# Side-chain swaps in a minibinder against a Dyadobacter carboxypeptidase family protein

The surface that the binder covers is largely nonpolar. It takes in a leucine-rich stretch near the target's N-terminus, a strand and loop displaying tryptophan and phenylalanine, and a proline-containing segment with an acidic residue nearby. The target is a carboxypeptidase family protein from Dyadobacter, possibly one domain of it, and the binder is a helical protein of 94 residues.

Target sequence: MKRRQLLKLLGLASPTLLIAASCKEKLPTSPTIVTGKIIDEKGLPLEGAGLRLSGTNWKGFTPVPTFLSVTAESDKDGNYKLSQLIPKDTEVVSILSMATDKVPTGNQGYVPYVSRNNSFVPETAPVDIARENWGKTTTLNYQFIKQ

Starting binder: DEEEAEEIKELLRKILKSSKKLQKFLEKFAKIGDEEEVEELNKKVKKEMKKVLKKEKKPVKKLFKLAGVEDEVKTEEEEEKALARYLWKYYQSQ

Predicted starting complex, target first:
Amino acid sequence: MKRRQLLKLLGLASPTLLIAASCKEKLPTSPTIVTGKIIDEKGLPLEGAGLRLSGTNWKGFTPVPTFLSVTAESDKDGNYKLSQLIPKDTEVVSILSMATDKVPTGNQGYVPYVSRNNSFVPETAPVDIARENWGKTTTLNYQFIKQ
Amino acid sequence: DEEEAEEIKELLRKILKSSKKLQKFLEKFAKIGDEEEVEELNKKVKKEMKKVLKKEKKPVKKLFKLAGVEDEVKTEEEEEKALARYLWKYYQSQ
């Protein structure tokens, strides 16, 4: 796998992340939507698994949230949907798994994997939603593997 | 690939472990709500990032090489900002 694809996988953004301070592009007027399916280690739909969508404006060295994080839990078919209008001054929009009472994560819980190029890879950082996809729908599938 | 992902993760863990102040700053990042408080915090974080960069030169250089950004991170301030972003992403996923 090429180095830049690895960077995207880890959520370690491309060069624009390093120089994207004060980028003031015209914002979309429609919501940014992330949808997908969450399955377990057996490939079956996993109900109650949690995801969080966040927006950030980097004030120098400090990440300042631009909207209250939006959360979703997968339904009984494993489907989830996150939706948010991206406010001005947002530099980064990202999605990250989160623990829920029904589906704990971490050392003794489920380990999240996120789909990339038709395979699941470990979620080692939040996944950035590229600026060109703001105001559009992104499909992002997860596999939570119980240990 | 998965080996490089684990190596990046281990580098970030090592760098973060070297500074208890930086760990405390990341904890504060998770609870930020007021821009006035952000300006004071930003000064302290910048100072600590500069210190960490000097202390952990080799791990940071290797991190930037693995992340594919070593040609784009030219100034000390750019290095400080890049490292802060990588550490924050790492912290959020832990």
């Amino acid at each position: 796998m090429k180095r830049r694809q690895l960077l995207k996988l880890l959520g370690l953004a491309s060069p624009t992340l390093l120089i994207a301070a004060s980028c003031k592009e015209k914002l979309p007027t429609s919501p940014t939507i992330v949808t997908g399916k969450i399955i377990d280690e057996k490939g079956l739909p996993l109900e109650g698994a949690g995801l969080r969508l966040s927006g950030t404006n980097w004030k120098g060295f400090t990440p300042v949230p631009t909207f209250l994080s939006v959360t979703a839990e997968s339904d009984k078919d494993g489907n989830y949907k996150l939706s948010q209008l991206i406010p001005k001054d947002t530099e980064v929009v990202s999605i990250l798994s989160m623990a829920t009472d029904k589906v704990p994560t971490g050392n003794q819980g489920y380990v999240p994997y996120v789909s990339r190029n038709n395979s699941f890879v470990p979620e080692t950082a939040p996944v950035d939603i590229a600026r060109e996809n703001w105001g559009k729908t992104t499909t992002l599938n997860y596999q939570f593997i119980k240990q | 690939d998965e080996e490089e992902a684990e190596e990046i993760k281990e580098l970030l863990r090592k760098i973060l472990k070297s500074s208890k102040k930086l760990q405390k700053f990341l904890e504060k990042f998770a609870k930020i709500g007021d821009e006035e408080e952000v300006e004071e915090l930003n000064k302290k974080v910048k100072k600590e990032m500069k210190k960490v960069l000097k202390k952990e030169k080799k791990p940071v250089k290797k991190l930037f090489k693995l992340a594919g950004v070593e040609d784009e991170v030219k100034t000390e301030e750019e290095e400080e900002k890049a490292l802060a972003r990588y550490l924050w992403k790492y912290y959020q996923s832990q």

All structures and binding effects here are computed predictions, not experimental findings. Each round makes paired swaps in the parent sequence, the best design up to that point.

## Round 1: p.Glu4Asp + p.Lys89Arg

In comparison to the parent sequence, the binder carrying p.Glu4Asp + p.Lys89Arg shows a predicted gain in affinity. In helix 1, Asp4 forms a salt bridge with target Arg3, where glutamate had no stable partner. In helix 5, Arg89 keeps lysine's salt bridge to target Asp128 and adds hydrogen bonds to the target backbone at Gly11 and Pro126, plausibly because its guanidinium group can reach several acceptors. Binder Glu2 leaves target Pro122. Either swap could explain the gain, and both carry forward.

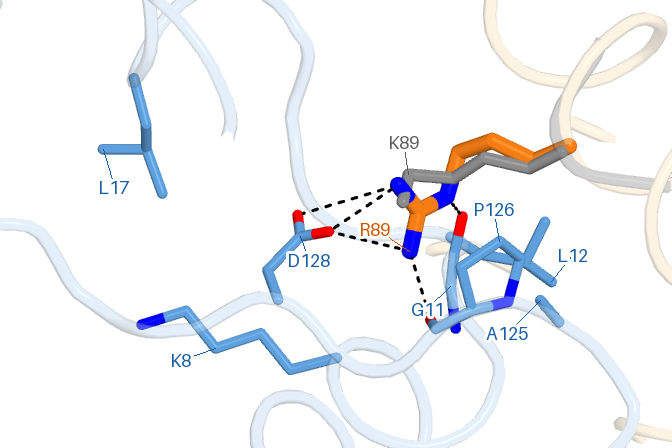
Binder p.Lys89Arg near target Gly11, Pro126 and Asp128, with the old side chain gray, the new one orange and target residues blue. The close-ups each come from a single predicted structure, whose polar contacts are dashed; some don't hold up in repeat predictions, and the text doesn't count them.

## Round 2: p.Phe29Ile + p.Leu66Met

What p.Phe29Ile + p.Leu66Met does, basically, is reduce predicted binding sharply. The parent's Phe29, in helix 2, rests against target Thr62 and Pro63, while its Leu66, in helix 4, only grazes target Arg3 and Leu7. The variant has no reliable bound arrangement. Losing the ring's fit against proline is a possible cause, and the swaps are dropped.

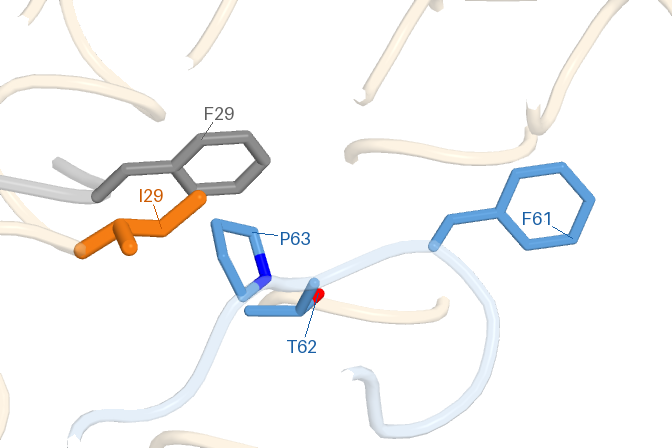
Binder p.Phe29Ile beside target Phe61, Thr62 and Pro63.

## Round 3: p.Ala67Glu + p.Glu80Leu

Relative to the parent sequence, p.Ala67Glu + p.Glu80Leu seems to leave predicted complex formation about unaffected. In helix 4, Ala67 brushes target Leu7 and Leu12, and glutamate finds no lasting partner. In helix 5, Leu80 lies against target Phe61 as glutamate did, suggesting that either side chain offers enough carbon. The binder shifts, losing helix 1 contacts and Arg89's bond to target Gly11. The parent stays.

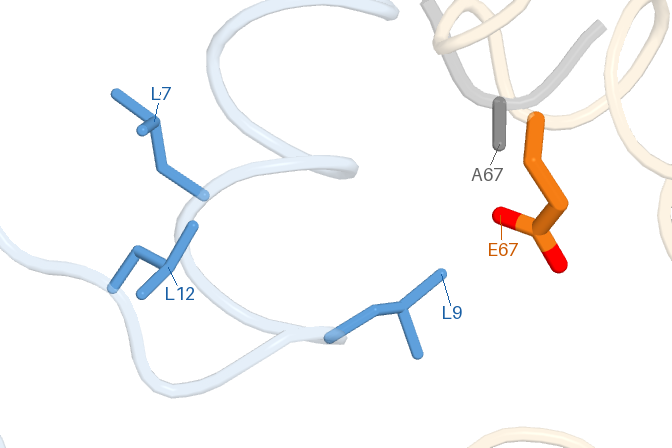
Binder p.Ala67Glu beside target Leu7, Leu9 and Leu12.

## Round 4: p.Ile32Met + p.Glu72Leu

The p.Ile32Met + p.Glu72Leu variant probably binds far worse, by prediction. Both positions lie in binder loops: Ile32 touches target Pro63, and Glu72 pairs with target Arg4. Leucine cannot form that salt bridge, and methionine is more flexible than isoleucine. With no dependable model of the complex, the cause stays open, and neither swap is kept.

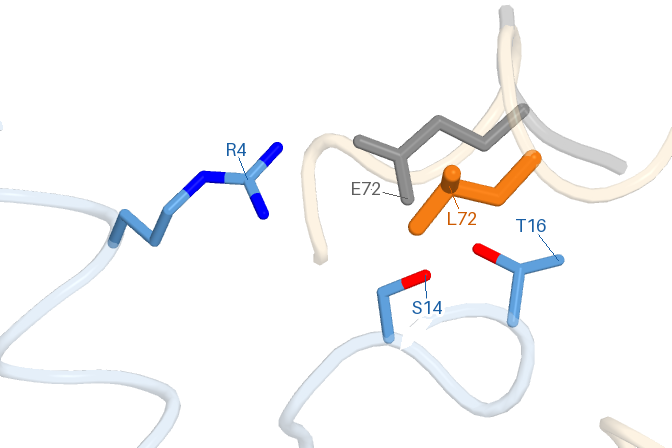
Binder p.Glu72Leu, overlaid on the parent's pose, near target Arg4, Ser14 and Thr16.

## Round 5: p.Phe29Val + p.Arg85Phe

The predicted grip of the p.Phe29Val + p.Arg85Phe variant loosens greatly, and its placement becomes uncertain. Valine removes the binder's ring beside target Thr62 and Pro63. In helix 5, phenylalanine replaces the long, charged Arg85, which lies along target Leu18 and Trp58. Either change could spoil the fit, so the parent stands without a clear culprit.

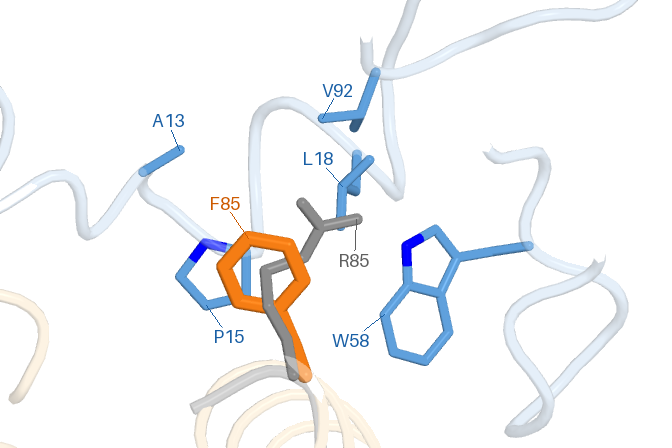
Binder p.Arg85Phe among target Pro15, Leu18 and Trp58.

## Round 6: p.Ala5Val + p.Ala67Tyr

Compared with the parent sequence, the binder carrying p.Ala5Val + p.Ala67Tyr shows essentially no change in predicted affinity. Val5, in helix 1, keeps alanine's contact with target Leu10, and Tyr67 settles onto target Leu7 and Leu12, which alanine only skimmed. Binder Lys81 gains target Gly60, while binder Ile8 loses target Leu12. Added nonpolar bulk here apparently brings no net benefit, and it is not retained.

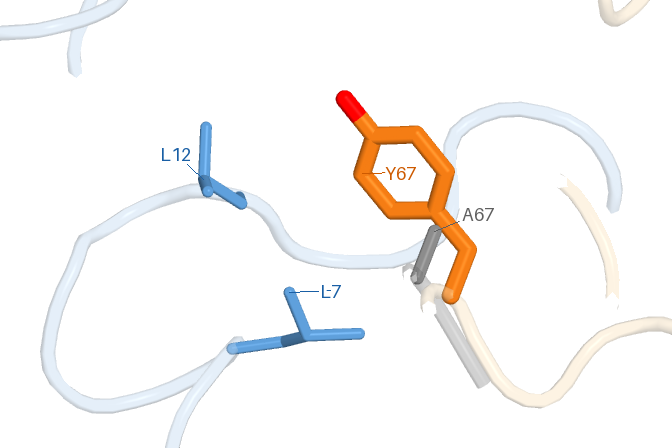
Binder p.Ala67Tyr beside target Leu7 and Leu12.

## Round 7: p.Phe29Trp + p.Trp88Leu

What p.Phe29Trp + p.Trp88Leu does is cut predicted binding severely, leaving no trustworthy pose. The parent's Phe29 and Trp88 (helix 5) both meet target Pro63, and Trp88 also touches target Trp58. One ring grows while the other disappears. Smaller and larger replacements for Phe29 now both accompany losses, hinting at a shape requirement, although none is tested alone. The pair is discarded.

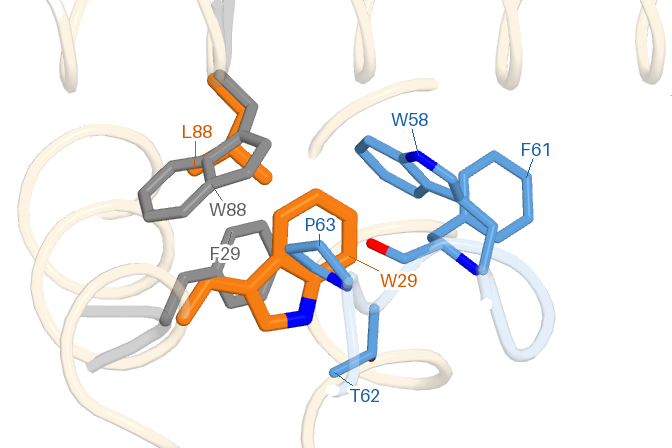
Binder p.Phe29Trp + p.Trp88Leu, overlaid on the parent's pose, around target Trp58 and Pro63.

## Round 8: p.Ile8Ser + p.Leu66Ile

Against the parent sequence, p.Ile8Ser + p.Leu66Ile seems to leave modelled complex formation much the same. In helix 1, Ser8 gives up most of isoleucine's packing against target Leu7 and Leu12, while Ile66 gains a backbone hydrogen bond with target Arg3. Binder Ala5 and Ser93 lose packing contacts. These changes may cancel, or simply matter little. The parent is unchanged.

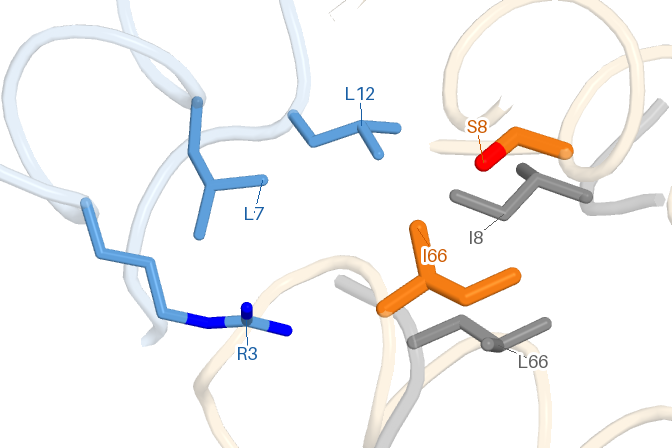
Binder p.Ile8Ser + p.Leu66Ile near target Arg3, Leu7 and Leu12.

## Round 9: p.Asn42Ile + p.Tyr86Asn

The p.Asn42Ile + p.Tyr86Asn variant probably binds much worse, according to the prediction, and has no well-defined pose. Asn42, in helix 3, hydrogen-bonds to the backbone of target Phe61, which isoleucine's side chain cannot do. Tyr86, in helix 5, contacts target Leu12 and bonds to its backbone. Losing the Asn42 bond is a plausible but unisolated cause. Neither swap survives.

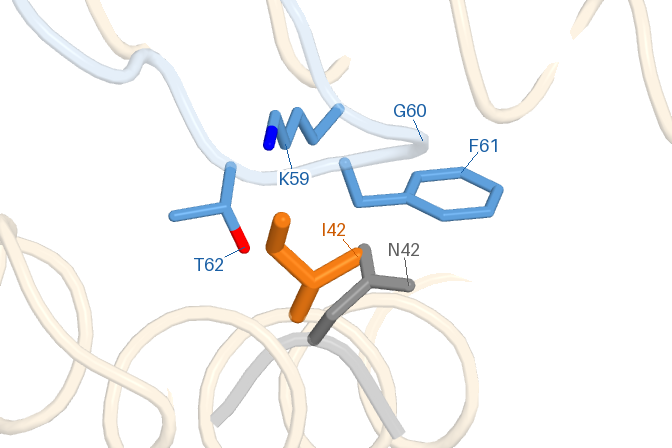
Binder p.Asn42Ile, overlaid on the parent's pose, beside target Gly60, Phe61 and Thr62.

## Round 10: p.Ala5Gly + p.Trp88Met

The computed grip of the p.Ala5Gly + p.Trp88Met variant loosens drastically, with no convincing complex. Glycine removes the binder methyl group that touches target Leu10 and may destabilize helix 1. Methionine, like leucine earlier, lacks Trp88's broad face for target Trp58 and Pro63, which could explain both losses. The parent remains.

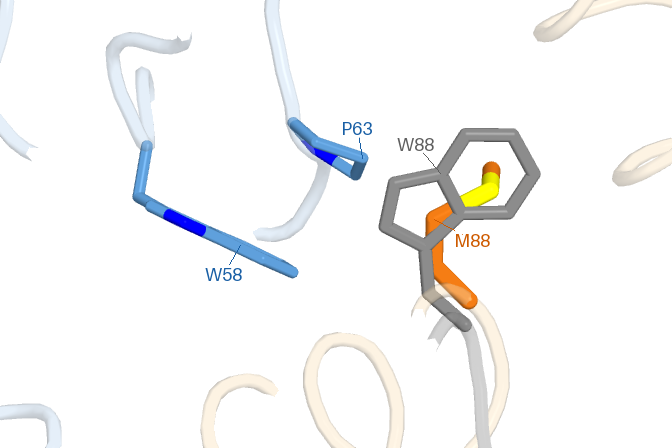
Binder p.Trp88Met beside target Trp58 and Pro63.

## Round 11: p.Gly33Gln + p.Tyr86Phe

In comparison to the parent sequence, the binder carrying p.Gly33Gln + p.Tyr86Phe gains predicted affinity. Loop position 33 has no persistent target contact before or after. Phe86 stays against target Leu12 but loses tyrosine's hydrogen bond to its backbone, so that bond appears dispensable. Binder Ile8 also leaves target Leu12. The contacts do not explain the gain. Both swaps enter the parent sequence.

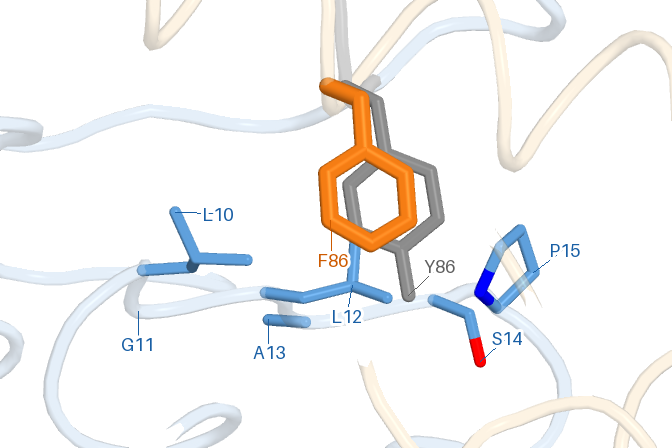
Binder p.Tyr86Phe along target Leu10 to Pro15.

## Round 12: p.Ala5Gln + p.Gln92Glu

Basically, p.Ala5Gln + p.Gln92Glu reduces predicted binding by a wide margin, and no credible pose emerges. Binder Ala5 has no regular contact in this parent, while Gln92, in helix 5, touches target Pro126. A new negative charge there might be repelled by target Asp128, though glutamine at binder position 5 could also be responsible. Both are set aside.

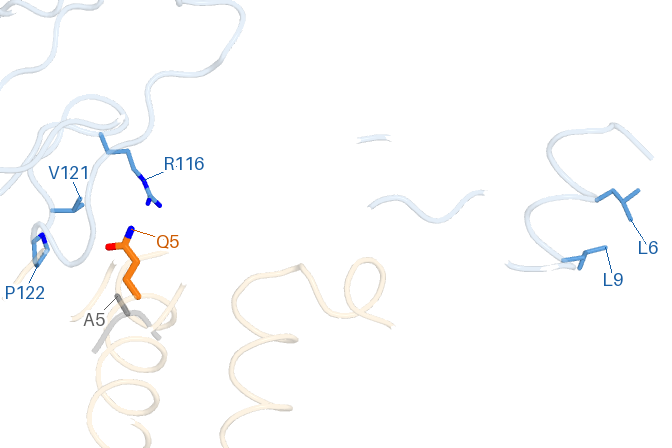
Binder p.Ala5Gln near target Leu6, Leu9 and Pro122.

## Round 13: p.Asp34Gly + p.Ser93Ala

Relative to the parent sequence, p.Asp34Gly + p.Ser93Ala seems to favor complex formation in the model. In the binder loop, Gly34 lightly touches target Val64 and Pro65, where aspartate had no steady partner. Near the end of helix 5, Ala93 trades serine's hydrogen bond to the backbone of target Thr124 for packing against Thr124 and Ala125. Binder Ala67 gains a backbone bond with target Ser14. Smaller side chains may permit a closer fit, and both carry forward.

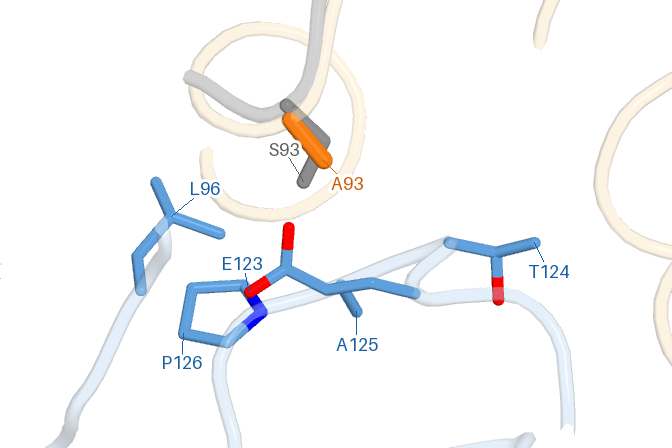
Binder p.Ser93Ala beside target Thr124, Ala125 and Pro126.

## Round 14: p.Asp1Leu + p.Gln33Glu

The p.Asp1Leu + p.Gln33Glu variant probably binds about equally, as modelled. At the binder's N-terminus, Leu1 meets target Leu6, whereas aspartate only brushed target Leu10. Glu33 retains the contact that glutamine now makes with target Leu68. Binder Ile8 and Phe86 reach target Ala13, and binder Glu35 leans on target Lys59. These additions bring no evident advantage, and the parent holds.

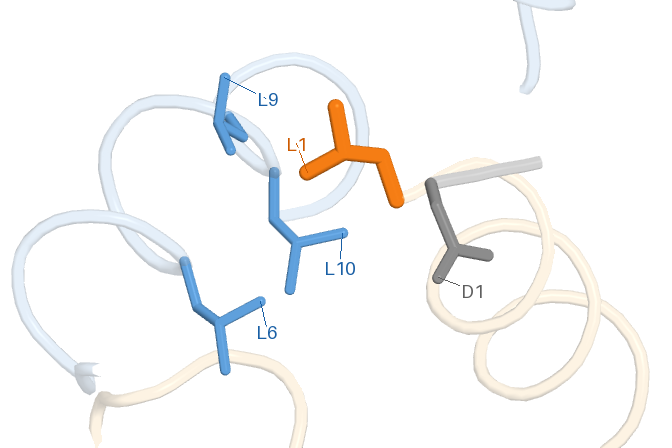
Binder p.Asp1Leu beside target Leu6, Leu9 and Leu10.

## Round 15: p.Ala67Leu + p.Phe86Gln

The predicted grip of the p.Ala67Leu + p.Phe86Gln variant neither tightens nor loosens appreciably. Leu67 exchanges alanine's backbone bond with target Ser14 for contact with target Leu12. Gln86 also meets Leu12, leaving the ring's former partners, target Ser14 and Pro15. Binder Met49 gains target Phe61, while binder Arg85 and Arg89 lose target Pro15, and Arg85 its bond to target Thr16. This target loop seems to accept alternative arrangements. The swaps are not adopted.

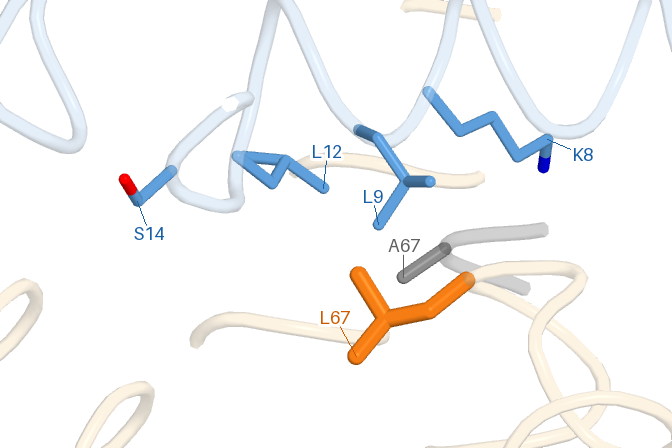
Binder p.Ala67Leu near target Leu12 and Ser14.

## The best design and what the target favors

The best design comes from round 13 and carries p.Glu4Asp + p.Gly33Gln + p.Asp34Gly + p.Tyr86Phe + p.Lys89Arg + p.Ser93Ala. Its predicted binding is far better than the starting binder's, with a confidently modelled interface.

Final binder: DEEDAEEIKELLRKILKSSKKLQKFLEKFAKIQGEEEVEELNKKVKKEMKKVLKKEKKPVKKLFKLAGVEDEVKTEEEEEKALARFLWRYYQAQ

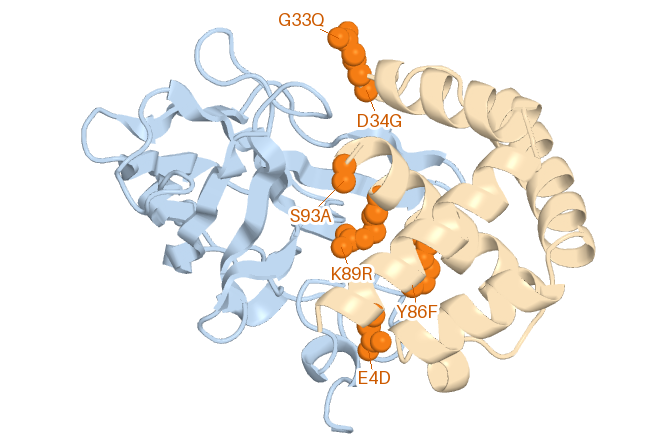
The final complex, with the target pale blue, the binder pale orange and side chains that differ from the start as orange spheres.

The predictions favor keeping binder Phe29 and Trp88 as aromatic partners for the target's Trp58, Thr62 and Pro63 patch. They also favor Asn42 for bonding to the backbone of target Phe61, whose side chain is met by binder Val45, Lys46, Glu80 and Lys81.

Along helix 5, the favored arginines combine packing with charge pairing: binder Arg85 with target Glu91, and binder Arg89 with target Asp128. Small residues at binder positions 34 and 93 accompany a predicted gain, as does Phe86, although a ring there appears optional. Extra bulk at binder positions 1 and 67 brings no net benefit.

The predictions argue against resizing binder Phe29, shrinking Trp88, or making Asn42, Glu72 or Arg85 nonpolar. They also suggest caution over methionine at binder position 32, glutamate at 92, and glycine or glutamine at 5. Because every swap comes paired, each of these preferences remains an inference.